The target was a DUF4115 domain-containing protein from the Burkholderia cepacia complex, possibly a single domain of the full protein. Its binding site was a surface of strands and neighboring loops that mixed hydrophobic patches with charged side chains.

Target sequence: MAAGQSMIELKVKQDCWFSVRDKNGKELFSALVRAGETKQVAGDGPFKVTIGNKAGLDTVAFDGKPVDPAKYSAARGNVARFTLP

Starting antibody Fv: VH: EVQLVESGGGLVQPGGSLRLSCAASGFTSTLSIDVWVRQAPGKGLEWVAFIFFDDDEKYYADTMKGRFTISRDNSKNTLYLQMNSLRAEDTAVYYCTRIPFLDPNEHVWGQGTLVTVSS VL: DIQMTQSPSSLSASVGDRVTITCSASSSVYDIYWYQQKPGKSPKPWIYRTDHLQSGVPSRFSGSGSGTDFTLTISSLQPEDFATYYCQHLFIDSATFGQGTKVEIK

Structure prediction before any mutation:
């Protein structure tokens, strides 16, 4: 992780699709994260994050701090879309 | 047992409009996207638009923006493609496909419906 | 707006031959999908997430690759394998296909 970069950490209790784009729209990660795995993604924020099967999400952290669940508990569907920070 | 069936194709003049339908049945998973894909005669596959089943977020290929609108009626389990300002290059077989996020077993395609745009 | 380029556009090979089809992305992608399409038929899902065979796909098929370069390999070509094969990149906001590779059997 280069100096000045931020880190996103995703923990899941069910299989989740996880996608992260950096400030320039570059796809930093896009794949299935298996139940019980933790995935870390580093890059230059702000980030656009998409999580499919948000019901399977355990936690999201940004630079070591828990993300407020309100950012990813959208009222509609089982897909979360949000920005970090 | 899972099935997608397209309909609504036909012959239309340039500048005309058509609405395609894709009826879905037998699916148990809802965590997916529904995609319209077209194939011009003798040519390859080209994605047109897709919609998330869960939150109705929609995306369009750059070449189709502004002319085509994807939508879904959950009460009828039916996906639609509204095509306006049709051009000869829109002549193709139009397929719908459902691509699941988690389980590939429900990844299926319909049989396609032919759209011919001709003067 | 990622372009997917397949090579070759077509090929002709004998039963038993090893066949390799490549798919190159214009910028780095995480995973790709492969489809088989026979004349007059809808495409069939064939390989998902780069290297996982769909149910019912014969074990002579395999997928591999990462970054910008991906391959579909048929270890011993059979008469029923004549078809056109497409690769596809599927992101959250796009679903781009390669132009296809037609495989003909002698």
């Amino acid at each position: 992780m280069a100096a000045g970069q931020s880190m996103i950490e995703l923990k899941v209790k069910q299989d989740c699709w996880f996608s992260v784009r950096d400030k320039n729209g570059k796809e930093l990660f896009s794949a299935l994260v298996r139940a019980g795995e933790t995935k870390q993604v580093a890059g230059d924020g702000p980030f656009k994050v998409t999580i499919g099967n948000k019901a399977g999400l355990d936690t999201v952290a940004f630079d070591g701090k828990p993300v407020d669940p309100a950012k990813y508990s959208a009222a509609r569907g089982n897909v979360a879309r949000f920005t970090l920070p | 047992e899972v099935q997608l069936v397209e309909s609504g194709g036909g012959l239309v003049q340039p500048g005309g409009s058509l609405r395609l339908s894709c009826a879905a049945s037998g699916f148990t998973s809802t965590l997916s996207i529904d995609v319209w894909v077209r194939q011009a005669p003798g040519k390859g596959l080209e994605w047109v638009a897709f919609i998330f089943f869960d939150d109705d977020e929609k995306y369009y290929a750059d070449t189709m923006k502004g002319r085509f609108t994807i939508s879904r009626d959950n009460s009828k389990n039916t996906l639609y493609l509204q095509m306006n300002s049709l051009r000869a290059e829109d002549t193709a077989v139009y397929y719908c496909t459902r691509i699941p996020f988690l389980d590939p077993n429900e990844h299926v395609w319909g049989q396609g419906t032919l759209v011919t745009v001709s003067s | 707006d990622i372009q997917m380029t397949q090579s070759p556009s077509s090929l002709s090979a004998s039963v038993g031959d090893r066949v390799t089809i490549t798919c190159s992305a214009s910028s780095s992608v995480y995973d790709i999908y492969w489809y088989q399409q026979k004349p007059g038929k809808s495409p069939k899902p064939w390989i998902y997430r780069t290297d996982h065979l769909q149910s019912g796909v014969p074990s002579r098929f395999s997928g591999s690759g990462s970054g910008t370069d991906f391959t579909l390999t048929i270890s011993s070509l059979q008469p029923e394998d004549f078809a056109t094969y497409y690769c596809q990149h599927l992101f959250i906001d796009s679903a781009t296909f390669g132009q296809g590779t037609k495989v003909e059997i002698k």

Nothing here was measured: every structure and every outcome came from computational prediction. Binder residues carry HC for heavy chain or LC for light chain, and residues without a prefix belong to the target. Numbering runs sequentially along each chain.

At the start, CDR-H2 lay along the target's R76 to R81 stretch, CDR-H1 and CDR-H3 met near N53, and the light chain reached across W17, R21 and the stretch from E27 to L32. Each round made a mutation in the running best and was judged against it.

## Round 1: HC D55->Q

We began in CDR-H2, where HC D55 formed a salt bridge with R81, rested against R76 and shared a backbone hydrogen bond with it. The predicted effect of glutamine was negative. No reliable pose emerged, perhaps because a neutral amide cannot balance the charge of those arginines.

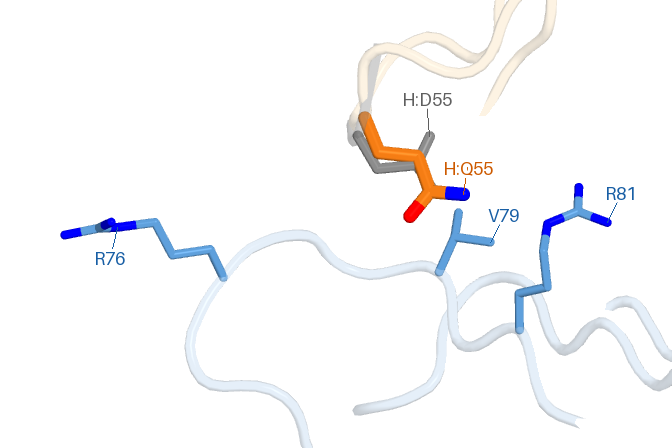
HC D55->Q near R76, V79 and R81, with the old side chain gray, the new one orange and target residues blue. Each close-up shows one of several predicted models, with close polar atoms joined by dashes; the discussion ignores those that don't recur across predictions.

## Round 2: HC E57->S

In the same loop, HC E57 lay against R81. The serine variant underperformed in silico and could not be placed with confidence. Serine probably gave up both reach and a helpful negative charge.

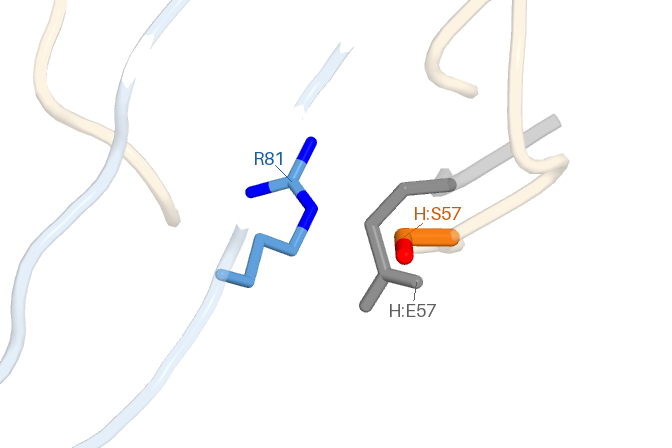
HC E57->S beside R81.

## Round 3: LC R49->A

In CDR-L2, LC R49 leaned on L32 while sitting close to the like charge of R34. Alanine was predicted to diminish binding sharply, and the pose became uncertain. Any relief from repulsion was apparently outweighed by losing most of the side chain.

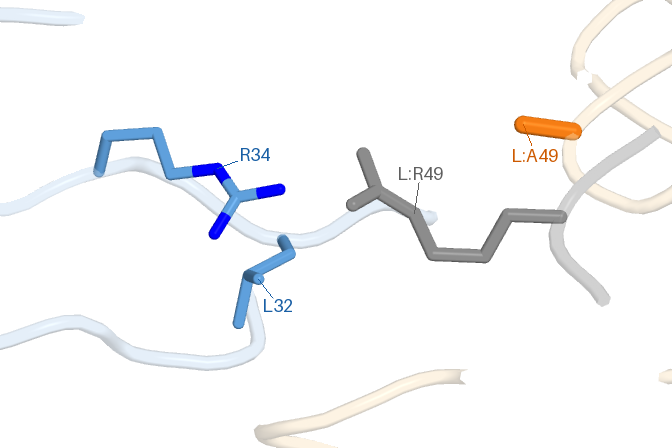
LC R49->A with L32 and R34.

## Round 4: HC F52->D

HC F52, in CDR-H2, packed against R81. With aspartate there, the predicted effect was negative, and no dependable pose was found. An acid might seem a natural partner for arginine, but the flat ring may have offered a surface that charge could not replace.

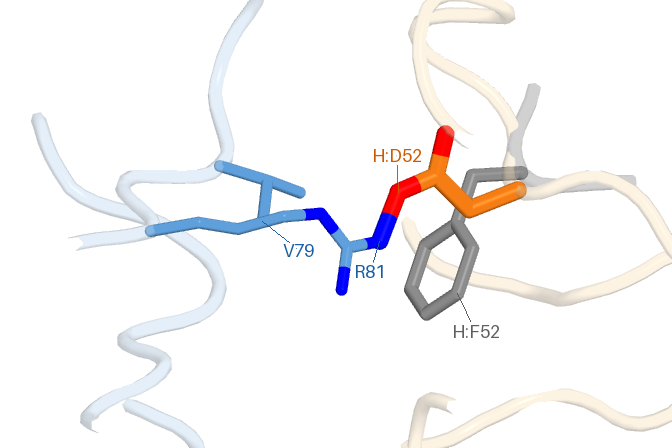
HC F52->D near V79 and R81.

## Round 5: HC L31->F

Over in CDR-H1, HC L31 touched G52 and N53. Phenylalanine outperformed it in silico, and this design became the running best. The ring kept G52, left N53, and reached W17 and V79. Glycine leaves room beside a strand, and the larger side chain likely filled that room while meeting hydrophobic neighbors.

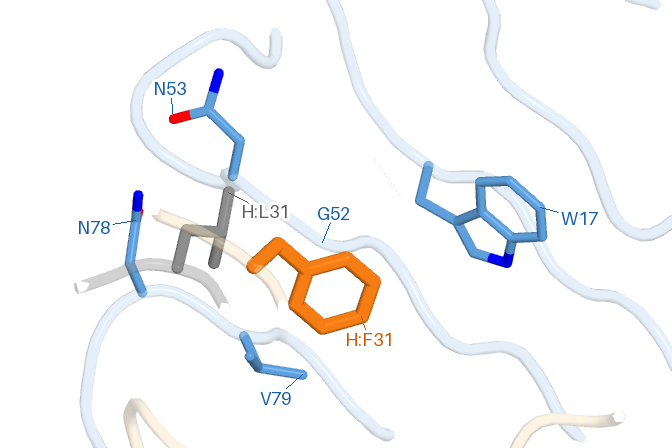
HC L31->F among W17, G52, N53, N78 and V79.

## Round 6: HC F52->W

With HC F31 carried forward, tryptophan replaced the HC F52 ring that rested on R81. The predicted effect was strongly negative. HC W52 only grazed W17 and R81, although LC R49 picked up contact with L32. Being aromatic was evidently not enough, and the bulkier ring probably fitted poorly.

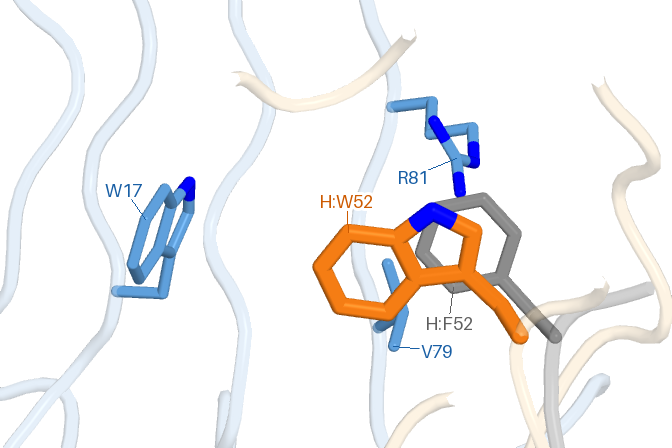
HC F52->W with W17, V79 and R81.

## Round 7: HC E57->N

Next, asparagine took the place of HC E57, the glutamate alongside R81. This variant underperformed badly in silico, with no trustworthy pose. Like serine, asparagine is shorter and neutral, so length, charge or both seemed to matter.

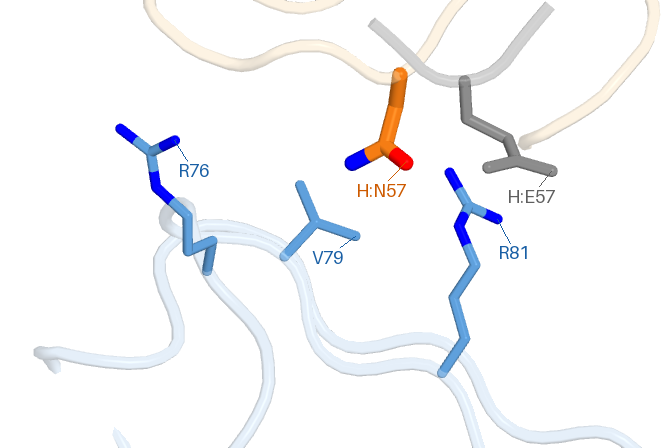
HC E57->N near R76, V79 and R81.

## Round 8: LC D93->E

In CDR-L3, LC D93 made a salt bridge with R21. Lengthening it to glutamate was predicted to diminish binding. The acid now paired with R81 instead. LC S28 gained K26 and LC Y30 gained E27, but HC F31 lost W17, G52 and V79. The changed pairing seemed to come at the cost of the heavy chain's hydrophobic packing.

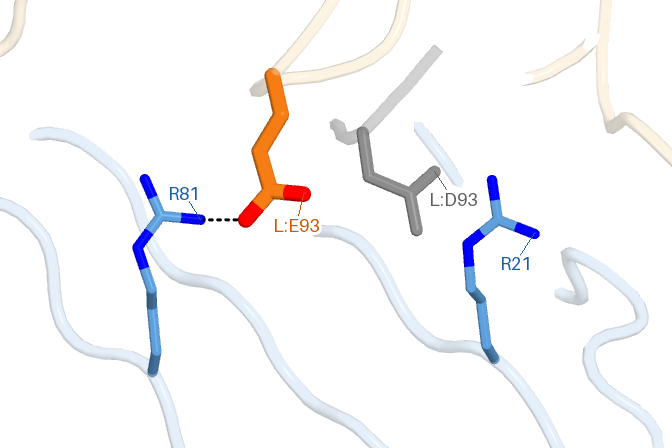
LC D93->E with R21 and R81.

## Round 9: LC D93->Q

The same aspartate, partner to R21, was then changed to glutamine. Here the predicted effect was strongly negative, and the complex had no convincing pose. Glutamine has roughly glutamate's length without its charge, which suggested that both the charge and the short reach of aspartate counted.

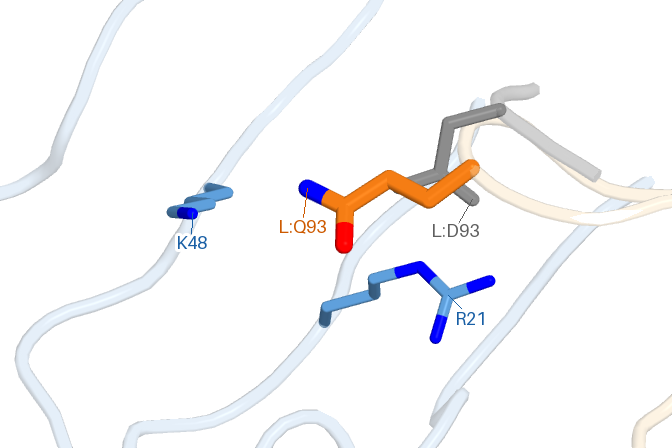
LC D93->Q near R21 and K48.

## Round 10: HC F101->W

In CDR-H3, HC F101 sat against W17. Tryptophan was predicted to diminish binding substantially. It still met W17, while HC D55 lost its packing on R76. The larger ring may have nudged the binder, though the contacts hardly explained so large a drop.

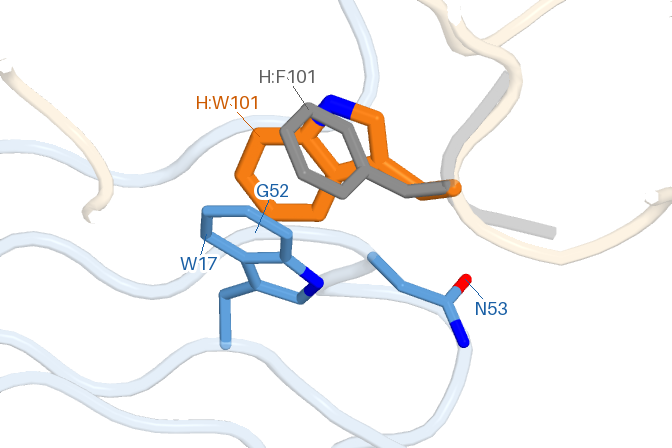
HC F101->W near W17, G52 and N53, with the old binder laid onto the new pose.

## Round 11: HC F52->M

Methionine was substituted for HC F52, the ring against R81. It underperformed by a wide margin in silico. HC M52 merely brushed V79 and R81. LC F91 gained S19, but HC F31 lost W17 and HC D55 no longer packed on R76. A flexible chain apparently could not supply the ring's flat support.

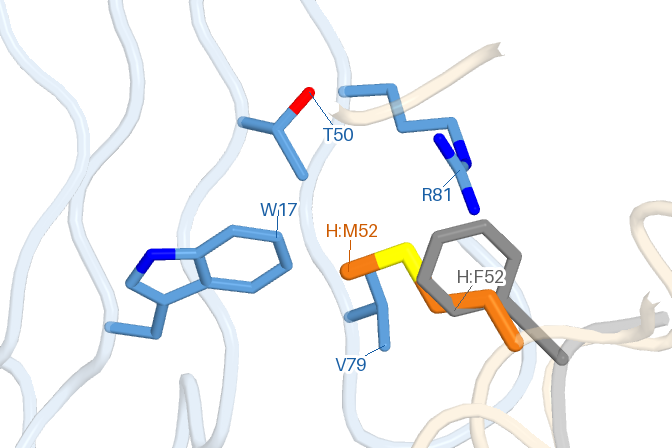
HC F52->M among W17, T50, V79 and R81.

## Round 12: HC D54->P

In the running best, HC D54 of CDR-H2 rested on V79. Proline had a large negative predicted effect and left the pose unresolved. It restricts the backbone and lacks an amide hydrogen, so it may have distorted the loop, although the lost charge could also have mattered.

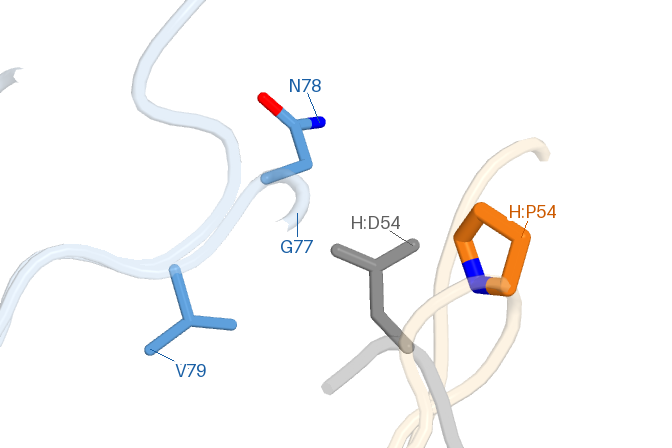
HC D54->P beside G77, N78 and V79.

## Round 13: LC R49->Y

By this stage, LC R49 made only glancing contact with W17. The tyrosine variant underperformed in silico. Its ring packed on L32, but HC D55 lost its packing on R76 and LC I92 lost S19. Accommodating a rigid ring may have loosened contacts elsewhere.

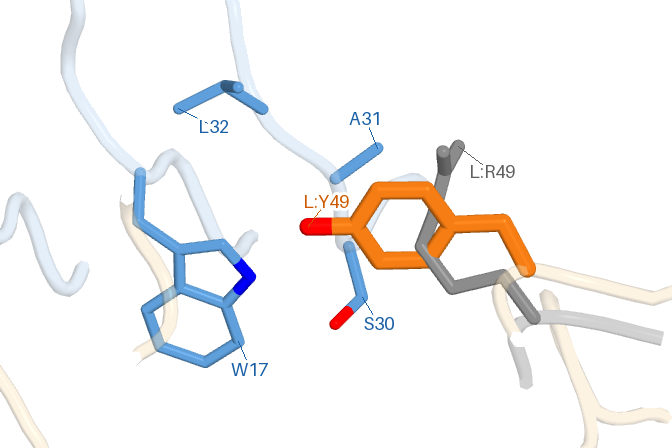
LC R49->Y with W17, S30, A31 and L32.

## Round 14: HC F31->S

Back in CDR-H1, HC F31 lay against W17, G52 and V79. Serine was predicted to diminish binding greatly, and no pose could be trusted. Together with the leucine comparison, this suggested that the position rewarded hydrophobic bulk.

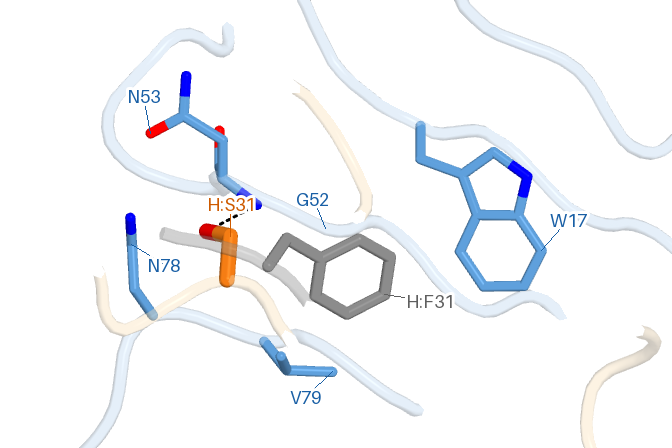
HC F31->S among W17, G52, N53, N78 and V79.

## Round 15: LC V29->Y

In CDR-L1, LC V29 scarcely reached E27. The predicted effect of tyrosine was negative. It did pack on E27, and LC F91 gained S19, but LC Y30 lost L28 and S30, and HC D55 lost its packing on R76. The added bulk probably displaced the neighboring tyrosine.

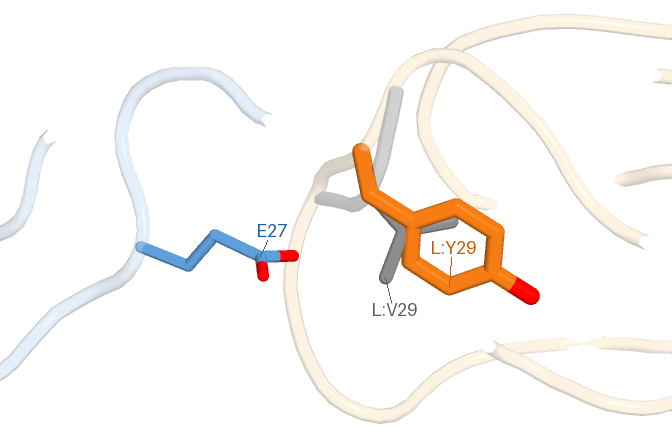
LC V29->Y beside E27, with the old binder laid onto the new pose.

## Round 16: HC F52->G

Glycine removed the HC F52 side chain that lay on R81. The variant underperformed severely in silico. The position made no lasting target contact and the pose shifted. HC D55 lost its R81 salt bridge and R76 packing, and HC E57 came away from R81. The ring thus seemed to help hold its acidic neighbors in place.

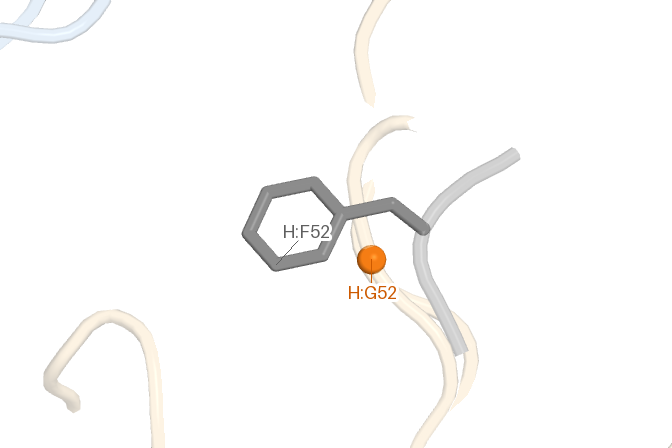
HC F52->G, with the old binder laid onto the new pose and no target residue close enough to draw.

## Round 17: LC R49->M

Methionine replaced LC R49, which was just skimming W17. This mutation was predicted to boost binding greatly, giving a new running best. LC M49 packed on W17 and A31, and HC D56 gained a salt bridge with R76. Long, flexible and uncharged, methionine plausibly fitted a hydrophobic spot for which alanine was too small, tyrosine too rigid and arginine too polar.

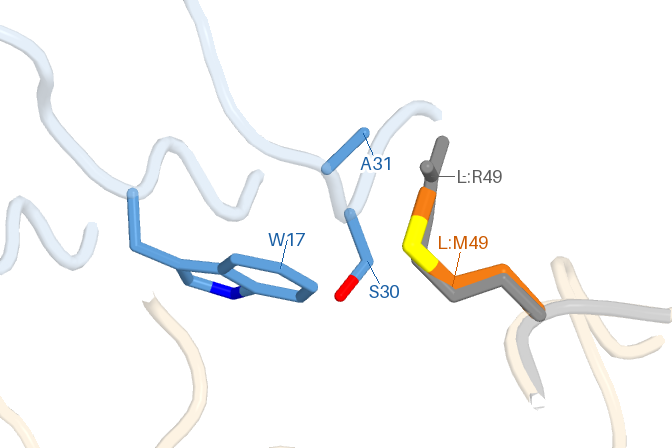
LC R49->M with W17, S30 and A31.

## What the predictions favored

The overall best design carried HC L31->F + LC R49->M. It far outperformed the start in silico, and its interface was predicted with confidence.

Final sequence: VH: EVQLVESGGGLVQPGGSLRLSCAASGFTSTFSIDVWVRQAPGKGLEWVAFIFFDDDEKYYADTMKGRFTISRDNSKNTLYLQMNSLRAEDTAVYYCTRIPFLDPNEHVWGQGTLVTVSS VL: DIQMTQSPSSLSASVGDRVTITCSASSSVYDIYWYQQKPGKSPKPWIYMTDHLQSGVPSRFSGSGSGTDFTLTISSLQPEDFATYYCQHLFIDSATFGQGTKVEIK

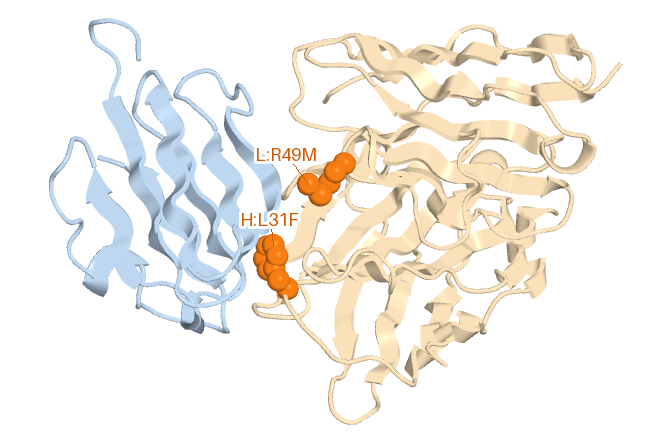
The whole final complex, with the target pale blue, the binder pale orange and side chains that differ from the start as orange spheres.

The predictions favored hydrophobic packing around W17: phenylalanine at HC 31, which also covered T50, G52 and V79, phenylalanine at HC 101, and methionine at LC 49. HC L102 joined this cluster, though it was never varied.

Around the target's arginines, they favored well-placed acids: HC D55 and HC E57 at R81, and LC D93 at R21. HC D56, also never varied, paired with R76. HC 52 did best as phenylalanine against R81, ahead of every acidic, larger, flexible or minimal replacement tried. LC Y30, LC H89 and LC F91 covered the region around E27, but their preferences went untested.

The changes to avoid were neutralizing the tested acids, lengthening LC D93, putting proline at HC 54, shrinking HC 31 or LC 49 to a small residue, and adding larger rings at HC 52, HC 101, LC 29 or LC 49. In these models, a new contact paid off when the existing packing and salt bridges largely survived alongside it.